The target is a C2H2-type domain-containing protein, or possibly one domain of it: MKKVFCNLFGHHFSISKKVTQHIKEYKCIHCGKQVTTDVNGNLSTLTSELKDINATLEDIYQRRHRAEQQVA

The starting binder is an antibody Fv: VH: QVQLVQSGAEVKKPGASVKVSCKASGYTSIYYFAHWVRQAPGQGLEWMGETLFFNPMITYNEKFKGKATMTRDTSTSTAYMELSSLRSEDTAVYYCTIEDLKIGTLLYWGQGTLVTVSS VL: DIVMTQTPLSLSVTPGQPASISCRSSQSLSEEDDANGAEWYLQKPGQSPKLLIYKTSNRASGVPDRFSGSGSGTDFTLKISRVEAEDVGVYYCFQSNYYPMTFGQGTKLEIK

Predicted structure:
């Protein structure tokens, strides 16, 4: 039912995770569809492979910016 | 089968600019960092900065901020580094290298580009 | 900035003998937390650097098993169990844990 609503009226995405400063994951507040930032800055489906890649990027990003995080 | 092919050697005068290219082929993932490393004649290796190929996230070594500008062109799988206001101290071999995200290290290296700055 | 200090800076080895290169970081590289540690590169004469060891002790693909890495915290070691003529070049340790990423000064290995 919620998927039919989104097919008719579009998705309303909200941020579910900040992977890096520029890469985010999103979830539709109505149907739960998950998407992430692609190479062009657009949104594409958050596959299980992309989820693993994003987790790796998040870990690398956090480690390398540890000093900046401490300031915040 | 990954190959990083860099643009050819350059001879420049002080005050000029140079743009070095690094074309990647055979690497099927779009989720990698491209790094730039310099080596002055007879000297060691020095990390200059990185760019994430997936999006325009760039981190510079502060030593090279304002000197180097890193960009990428996803349609041609090419990373670029421009050096501005060249001085004789900028004479070096400039390497591009790709960080494999899974192992987190500089796995693939270009052949290097010699930039010579002389009056 | 994290300083990576290599010793020795120059090493002359008889073929078939072992060699050992030390690298000390000015800060802990957090290996216990996320297993990243130190990396080692070999630059043979006239060539680009090539990865030998990553995450302190893992050999890169195609690297002979006579190369081994070890260490933790601030102290890291590259060992060559039996040096061969093809091993000549400059060895660099490297850390990519924190910005700016930094190399050691290099250790030149020669055959005597």
């Amino acid at each position: 039912m919620k998927k039919v609503f989104c097919n008719l009226f579009g998705h309303h995405f909200s941020i579910s995770k900040k992977v890096t400063q520029h890469i985010k994951e999103y979830k539709c507040i109505h149907c739960g569809k998950q998407v992430t930032t692609d190479v062009n800055g657009n949104l594409s489906t958050l596959t299980s492979e992309l989820k693993d890649i994003n987790a790796t990027l998040e870990d690398i990003y956090q480690r390398r910016h540890r000093a900046e995080q401490q300031v915040a | 089968q990954v190959q990083l092919v860099q643009s050819g050697a350059e001879v420049k005068k002080p005050g000029a600019s140079v743009k070095v290219s690094c074309k990647a082929s055979g690497y099927t993932s779009i989720y990698y960092f491209a790094h730039w490393v310099r080596q002055a004649p007879g000297q060691g290796l020095e990390w200059m900065g990185e760019t994430l190929f997936f999006n325009p996230m760039i981190t510079y070594n502060e030593k090279f901020k304002g000197k180097a500008t890193m960009t990428r062109d996803t349609s041609t799988s090419t990373a670029y580094m421009e050096l501005s206001s060249l001085r004789s101290e900028d004479t070096a071999v400039y390497y591009c290298t790709i960080e494999d995200l899974k192992i987190g290290t500089l796995l693939y290296w270009g052949q290097g580009t010699l930039v010579t700055v002389s009056s | 900035d994290i300083v990576m200090t290599q010793t020795p800076l120059s090493l002359s080895v008889t073929p078939g003998q072992p060699a050992s290169i030390s690298c000390r970081s000015s800060q802990s590289l957090s290996e216990e937390d996320d297993a990243n540690g130190a990396e080692w590169y070999l630059q043979k004469p006239g060539q680009s650097p090539k990865l030998l060891i990553y995450k302190t002790s893992n050999r890169a693909s195609g690297v002979p098993d006579r190369f081994s890495g070890s260490g933790s915290g601030t102290d890291f070691t590259l060992k060559i169990s039996r040096v061969e003529a093809e091993d000549v070049g400059v060895y660099y340790c490297f850390q990519s844990n924190y910005y700016p990423m930094t190399f050691g000064q290099g250790t030149k290995l020669e055959i005597k």

The site centers on a helical stretch of the target, hydrophobic at Leu50, Ile53, Leu57 and Ile60 and basic at Arg63, Arg64 and Arg66. Beside it lie the loop from Thr20 to His22 and strand residues Ile23, Asp38 and Val39. Initially the heavy chain (HC) covers the hydrophobic face, loop and strands, and reaches Arg64 with Glu50 and Glu99, while the light chain (LC) meets the arginines.

Numbering is sequential along each chain, and binder residues are marked HC or LC. None of these antibodies has been made or assayed, so every structure and binding effect is a prediction. Each mutant is compared with the parent, the best design so far.

LC N36D with LC S96N is predicted to be harmless but no gain. In CDR-L1, Asp36 gives up the asparagine's contact with target Arg63, and LC Asp34 loses its salt bridge to Arg66. In CDR-L3, Asn96 keeps the serine's backbone hydrogen bond to Arg64. The parent stays.

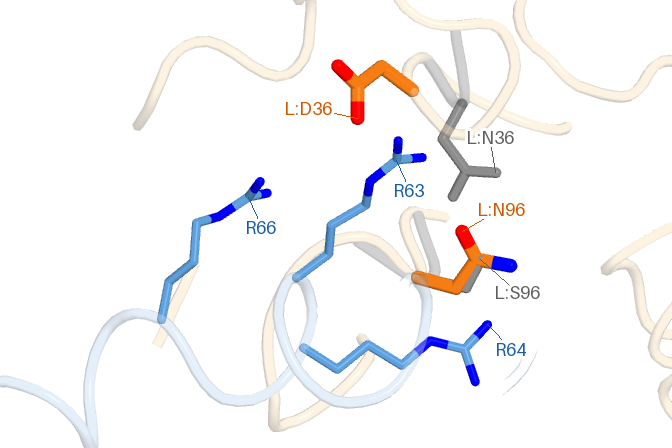
LC S96N and N36D near Arg63, Arg64 and Arg66, with old side chains gray, new ones orange and target residues blue. Dashes in these pictures mark polar contacts in a single prediction; the text goes by what most predictions agree on, which may be fewer bonds.

LC Y98F with LC Y99R is strongly disfavored by the calculation. The mutant cannot be placed reliably, so only the old contacts guide us. LC Tyr98 only grazes the arginines, whereas LC Tyr99 lies against target Arg64 and His65. Putting a positive charge there is the likelier problem, though the pair does not isolate it.

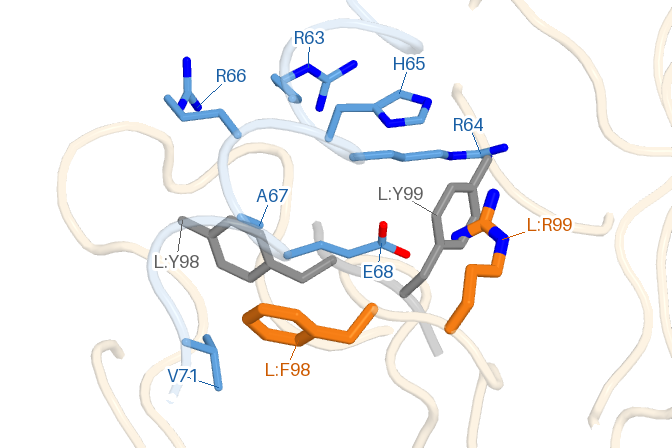
LC Y99R and Y98F beside the target segment from Arg63 to Val71.

HC L52H with LC Y99M is predicted to be harmful. Again the binding mode is uncertain. A polar histidine may suit target Leu57 less well than the CDR-H2 leucine does, and methionine lacks the flat ring that LC Tyr99 offers Arg64 and His65.

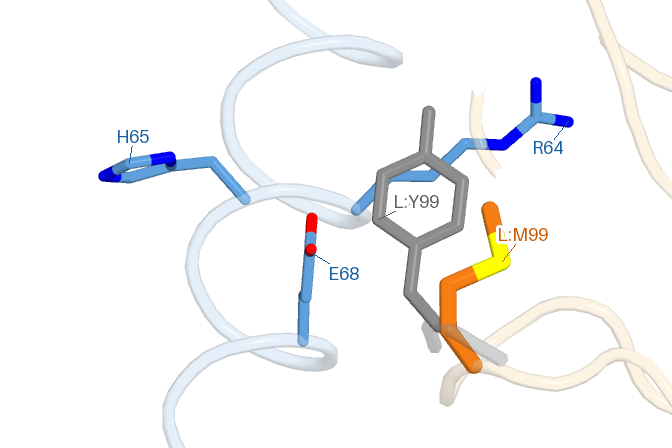
LC Y99M near target Arg64, His65 and Glu68.

The calculation heavily disfavors HC E50F with HC L101F. No dependable complex emerges. The first mutation removes an acid paired with target Arg64, and the second puts a bulky ring where a CDR-H3 leucine meets Leu57. Lost charge pairing, crowding or both could be responsible.

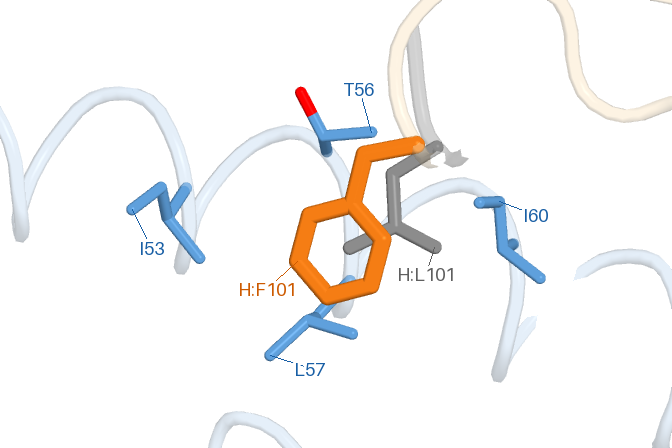
HC L101F facing target Ile53, Thr56, Leu57 and Ile60.

HC M57E with LC G37Y is predicted to be helpful, and this mutant becomes the parent. In CDR-H2, Met57 merely rests against target Thr20, His22 and Tyr61. Glu57 hydrogen-bonds to Thr20 and His22 and to the backbone of Gln21 and His22, a natural fit for a carboxylate at a polar loop. LC Tyr37 makes no persistent target contact yet, so the glutamate is the more plausible contributor. Meanwhile LC Ser96 adds a backbone hydrogen bond to Arg63, and LC Asp34 lets go of Arg66.

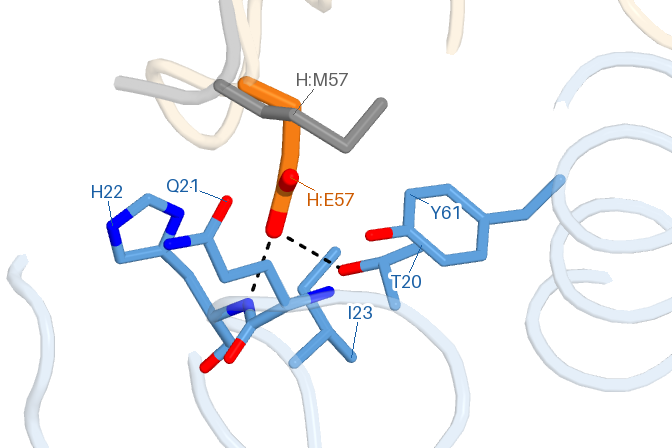
HC M57E beside target Thr20, Gln21, His22, Ile23 and Tyr61.

HC L101V with LC E31A leaves the prediction essentially unchanged, and is not kept. The valine still meets target Leu57 and also touches Thr56. In CDR-L1, alanine forfeits the salt bridge that Glu31 makes to Arg66 in this parent, suggesting that the bridge is dispensable or its loss offset.

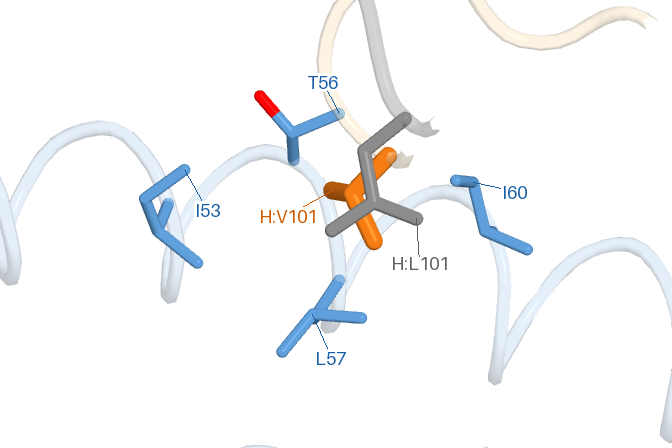
HC L101V facing target Ile53, Thr56, Leu57 and Ile60.

HC L101Q with LC N97P is predicted to be very harmful. The complex is too uncertain to read. Glutamine would bring a polar amide to target Leu57, while proline, replacing an asparagine that only brushes Arg63 and Arg64, could distort CDR-L3.

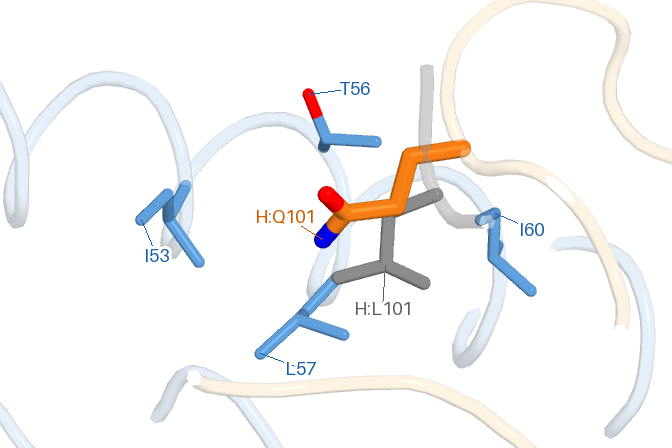
HC L101Q facing target Ile53, Thr56, Leu57 and Ile60.

LC S96N with LC Y98R is neither favored nor disfavored, so the parent stands. Asn96 preserves the backbone hydrogen bonds to target Arg63 and Arg64 and leans on Arg64. Arg98 trades the tyrosine's hydrogen bond to Arg66 for close contact between like charges, which added packing may offset.

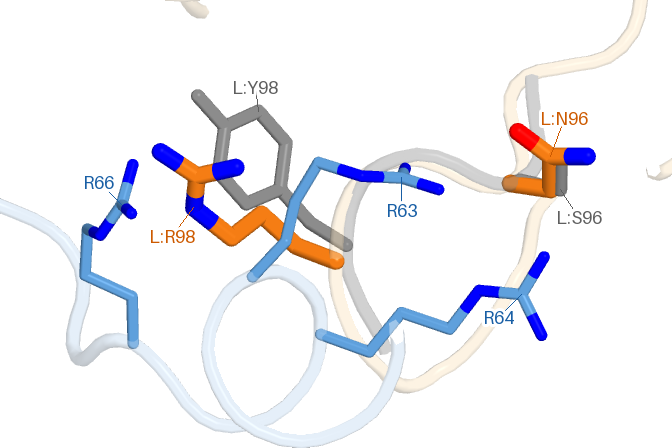
LC Y98R and S96N near target Arg63, Arg64 and Arg66.

HC L101I with LC N36R comes out harmless in the calculation, and is not adopted. Isoleucine spreads across target Thr56, Leu57 and Ile60, so all these aliphatic side chains seem acceptable here. LC Asn36 hardly reaches Arg63, and its replacement finds no lasting partner.

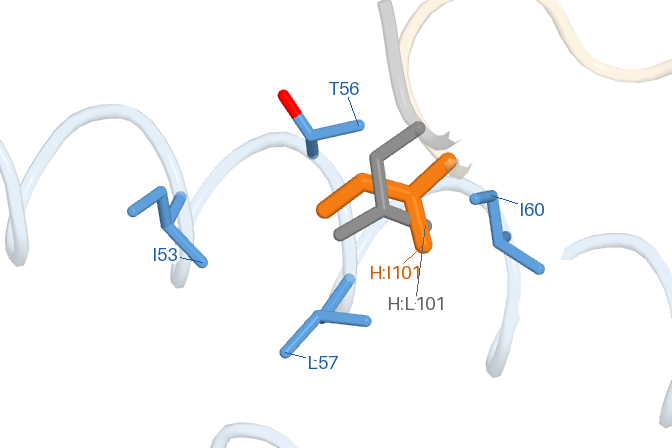
HC L101I facing target Ile53, Thr56, Leu57 and Ile60.

The calculation favors HC F54V with LC S96H, which becomes the parent. The CDR-H2 phenylalanine touches target Ile23, Val39 and Leu57, but valine keeps only Val39, and HC Leu52 leaves Leu57. LC His96 adds side-chain hydrogen bonds to Arg63 and Arg64 while retaining the backbone ones. These bonds may explain the gain, though the smaller valine could also ease the fit.

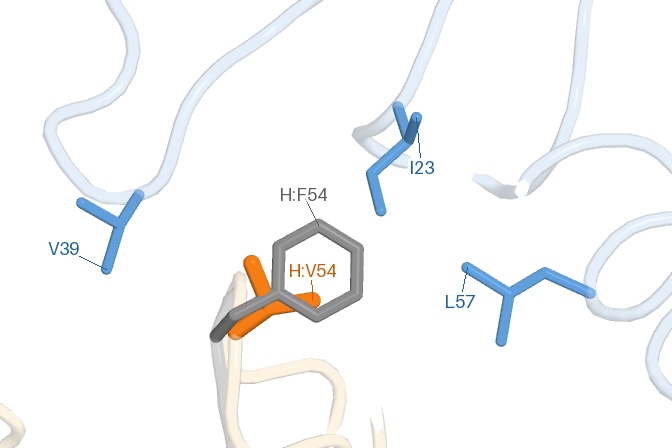
HC F54V near target Ile23, Val39 and Leu57.

LC E31W with LC H96D is predicted to be helpful, and both mutations are carried forward. Asp96 turns the histidine's side-chain hydrogen bonds into salt bridges with target Arg63 and Arg64. Trp31 abandons the Arg66 salt bridge but lays its indole against Gln62, Arg63 and Arg66 and hydrogen-bonds to Asp59. Either could supply the gain. Hydrogen bonds involving backbone also appear from HC Asn55 to Asp38, HC Pro56 to His22 and LC Ser30 to Arg66.

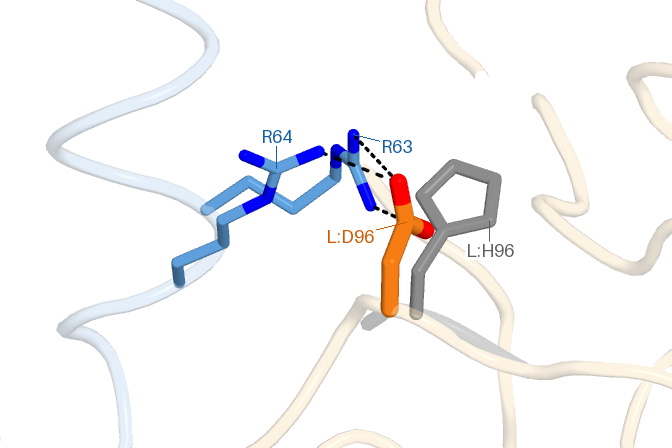
LC H96D with target Arg63 and Arg64.

HC Y31F with LC Y98Q is disfavored by the calculation. In CDR-H1, phenylalanine still covers target Leu50 and Ile53, but lacks the hydroxyl that bonds to Asp38. LC Gln98 stays against Arg66 while losing the tyrosine's hydrogen bond to it and the contact with Ala67. LC Asn97 also loses a hydrogen bond to Arg63. These polar losses plausibly add up.

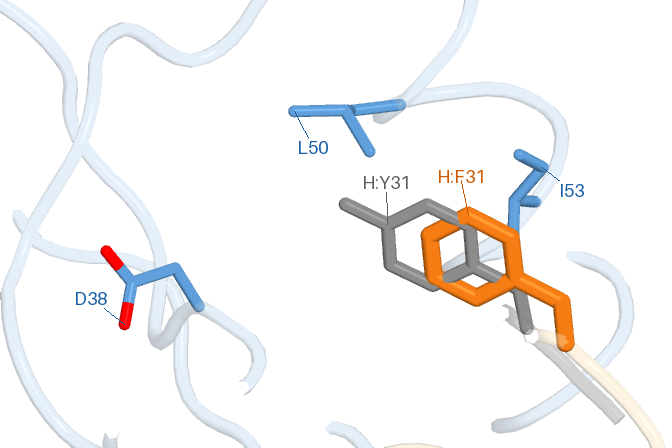
HC Y31F near target Asp38, Leu50 and Ile53.

HC P56N with LC D96E makes little predicted difference, and the parent is retained. The longer acid keeps a salt bridge to target Arg63 but not Arg64. HC Asn56 drops the proline's backbone bond to His22, and HC Asn55 releases Asp38. The contacts do not explain why these losses cost so little.

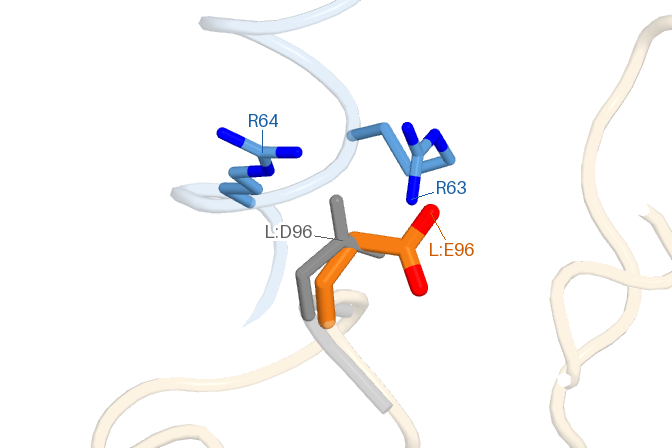
LC D96E with target Arg63 and Arg64.

For HC Y31R with HC F33D, the predicted harm is large. Arg31 still lies along target Leu50 and Ile53 and reaches Leu57, exchanging the Asp38 hydrogen bond for bonds to Asn54 and the Thr37 backbone. Asp33 loses the phenylalanine's hold on Leu57 and Ile60. The HC Glu50 salt bridge to Arg64 goes too, as do the hydrogen bonds of HC Asn55 and Pro56. Charges at this hydrophobic face probably unsettle the heavy chain's fit.

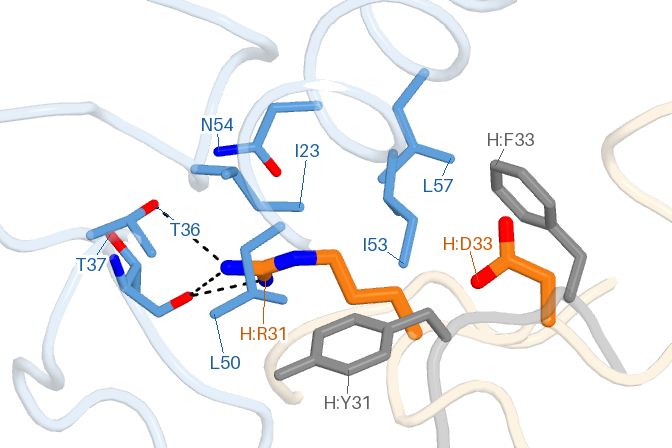
HC Y31R and F33D near target Thr37, Leu50, Ile53, Asn54 and Leu57.

HC V54I with LC D96N is predicted to be harmful. Isoleucine touches target Val39 just as valine does. LC Asn96 keeps the backbone bonds and hydrogen-bonds to Arg63, but a neutral amide cannot form the salt bridges, which is the likelier cost. HC Asn55 and Pro56 also lose their hydrogen bonds.

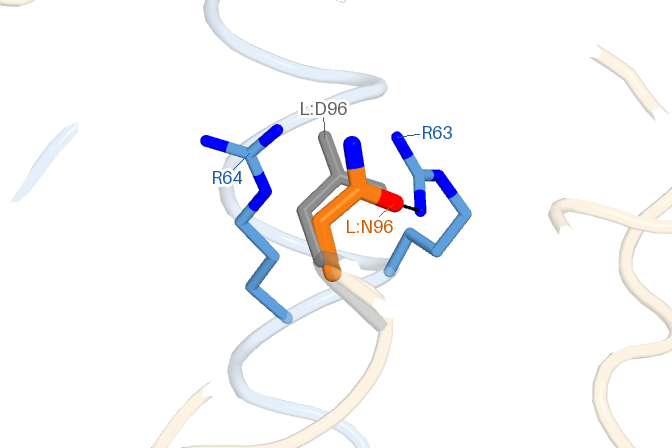
LC D96N with target Arg63 and Arg64.

The calculation disfavors LC D96N with LC N97D, which moves the acid along by one residue. Asp97 converts hydrogen bonds with target Arg63 and Arg66 into salt bridges, but Asn96 again forfeits those to Arg63 and Arg64, and HC Asn55 releases Asp38. Where the charge sits appears to matter.

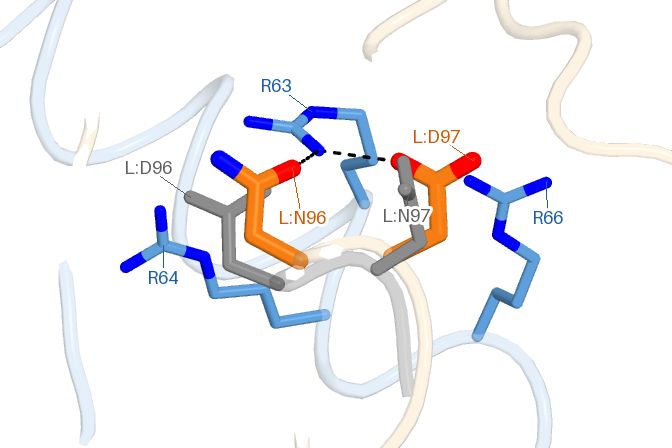
LC D96N and N97D near target Arg63, Arg64 and Arg66.

The best design carries HC F54V and M57E with LC E31W, G37Y and S96D. It is strongly favored over the start by the calculation, and its interface is modelled with confidence, with LC Tyr37 now against target Arg63.

Its sequence is: VH: QVQLVQSGAEVKKPGASVKVSCKASGYTSIYYFAHWVRQAPGQGLEWMGETLFVNPEITYNEKFKGKATMTRDTSTSTAYMELSSLRSEDTAVYYCTIEDLKIGTLLYWGQGTLVTVSS VL: DIVMTQTPLSLSVTPGQPASISCRSSQSLSWEDDANYAEWYLQKPGQSPKLLIYKTSNRASGVPDRFSGSGSGTDFTLKISRVEAEDVGVYYCFQDNYYPMTFGQGTKLEIK

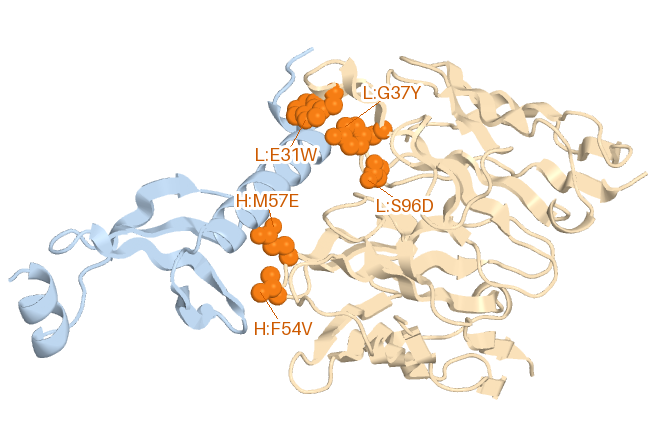
The final complex, target pale blue and binder pale orange, with side chains that differ from the start as orange spheres.

Since every mutation came paired, the lessons for single positions are inferences. Against the target's hydrophobic helix face, the predictions favor aromatics at HC 31 and 33, with the HC Tyr31 hydroxyl reaching Asp38, and leucine, valine or isoleucine at HC 101. They favor HC Glu57 at the polar loop, and a compact HC Val54 suffices for Val39. Around the arginines they favor acids at HC 50 and LC 96, alongside HC Glu99, with the rings of LC Trp31, Tyr98 and Tyr99 against the basic stretch. They argue against charged or polar groups on the hydrophobic face, phenylalanine at HC 101, proline at LC 97, replacing LC Tyr99, and removing the acids that hold Arg64.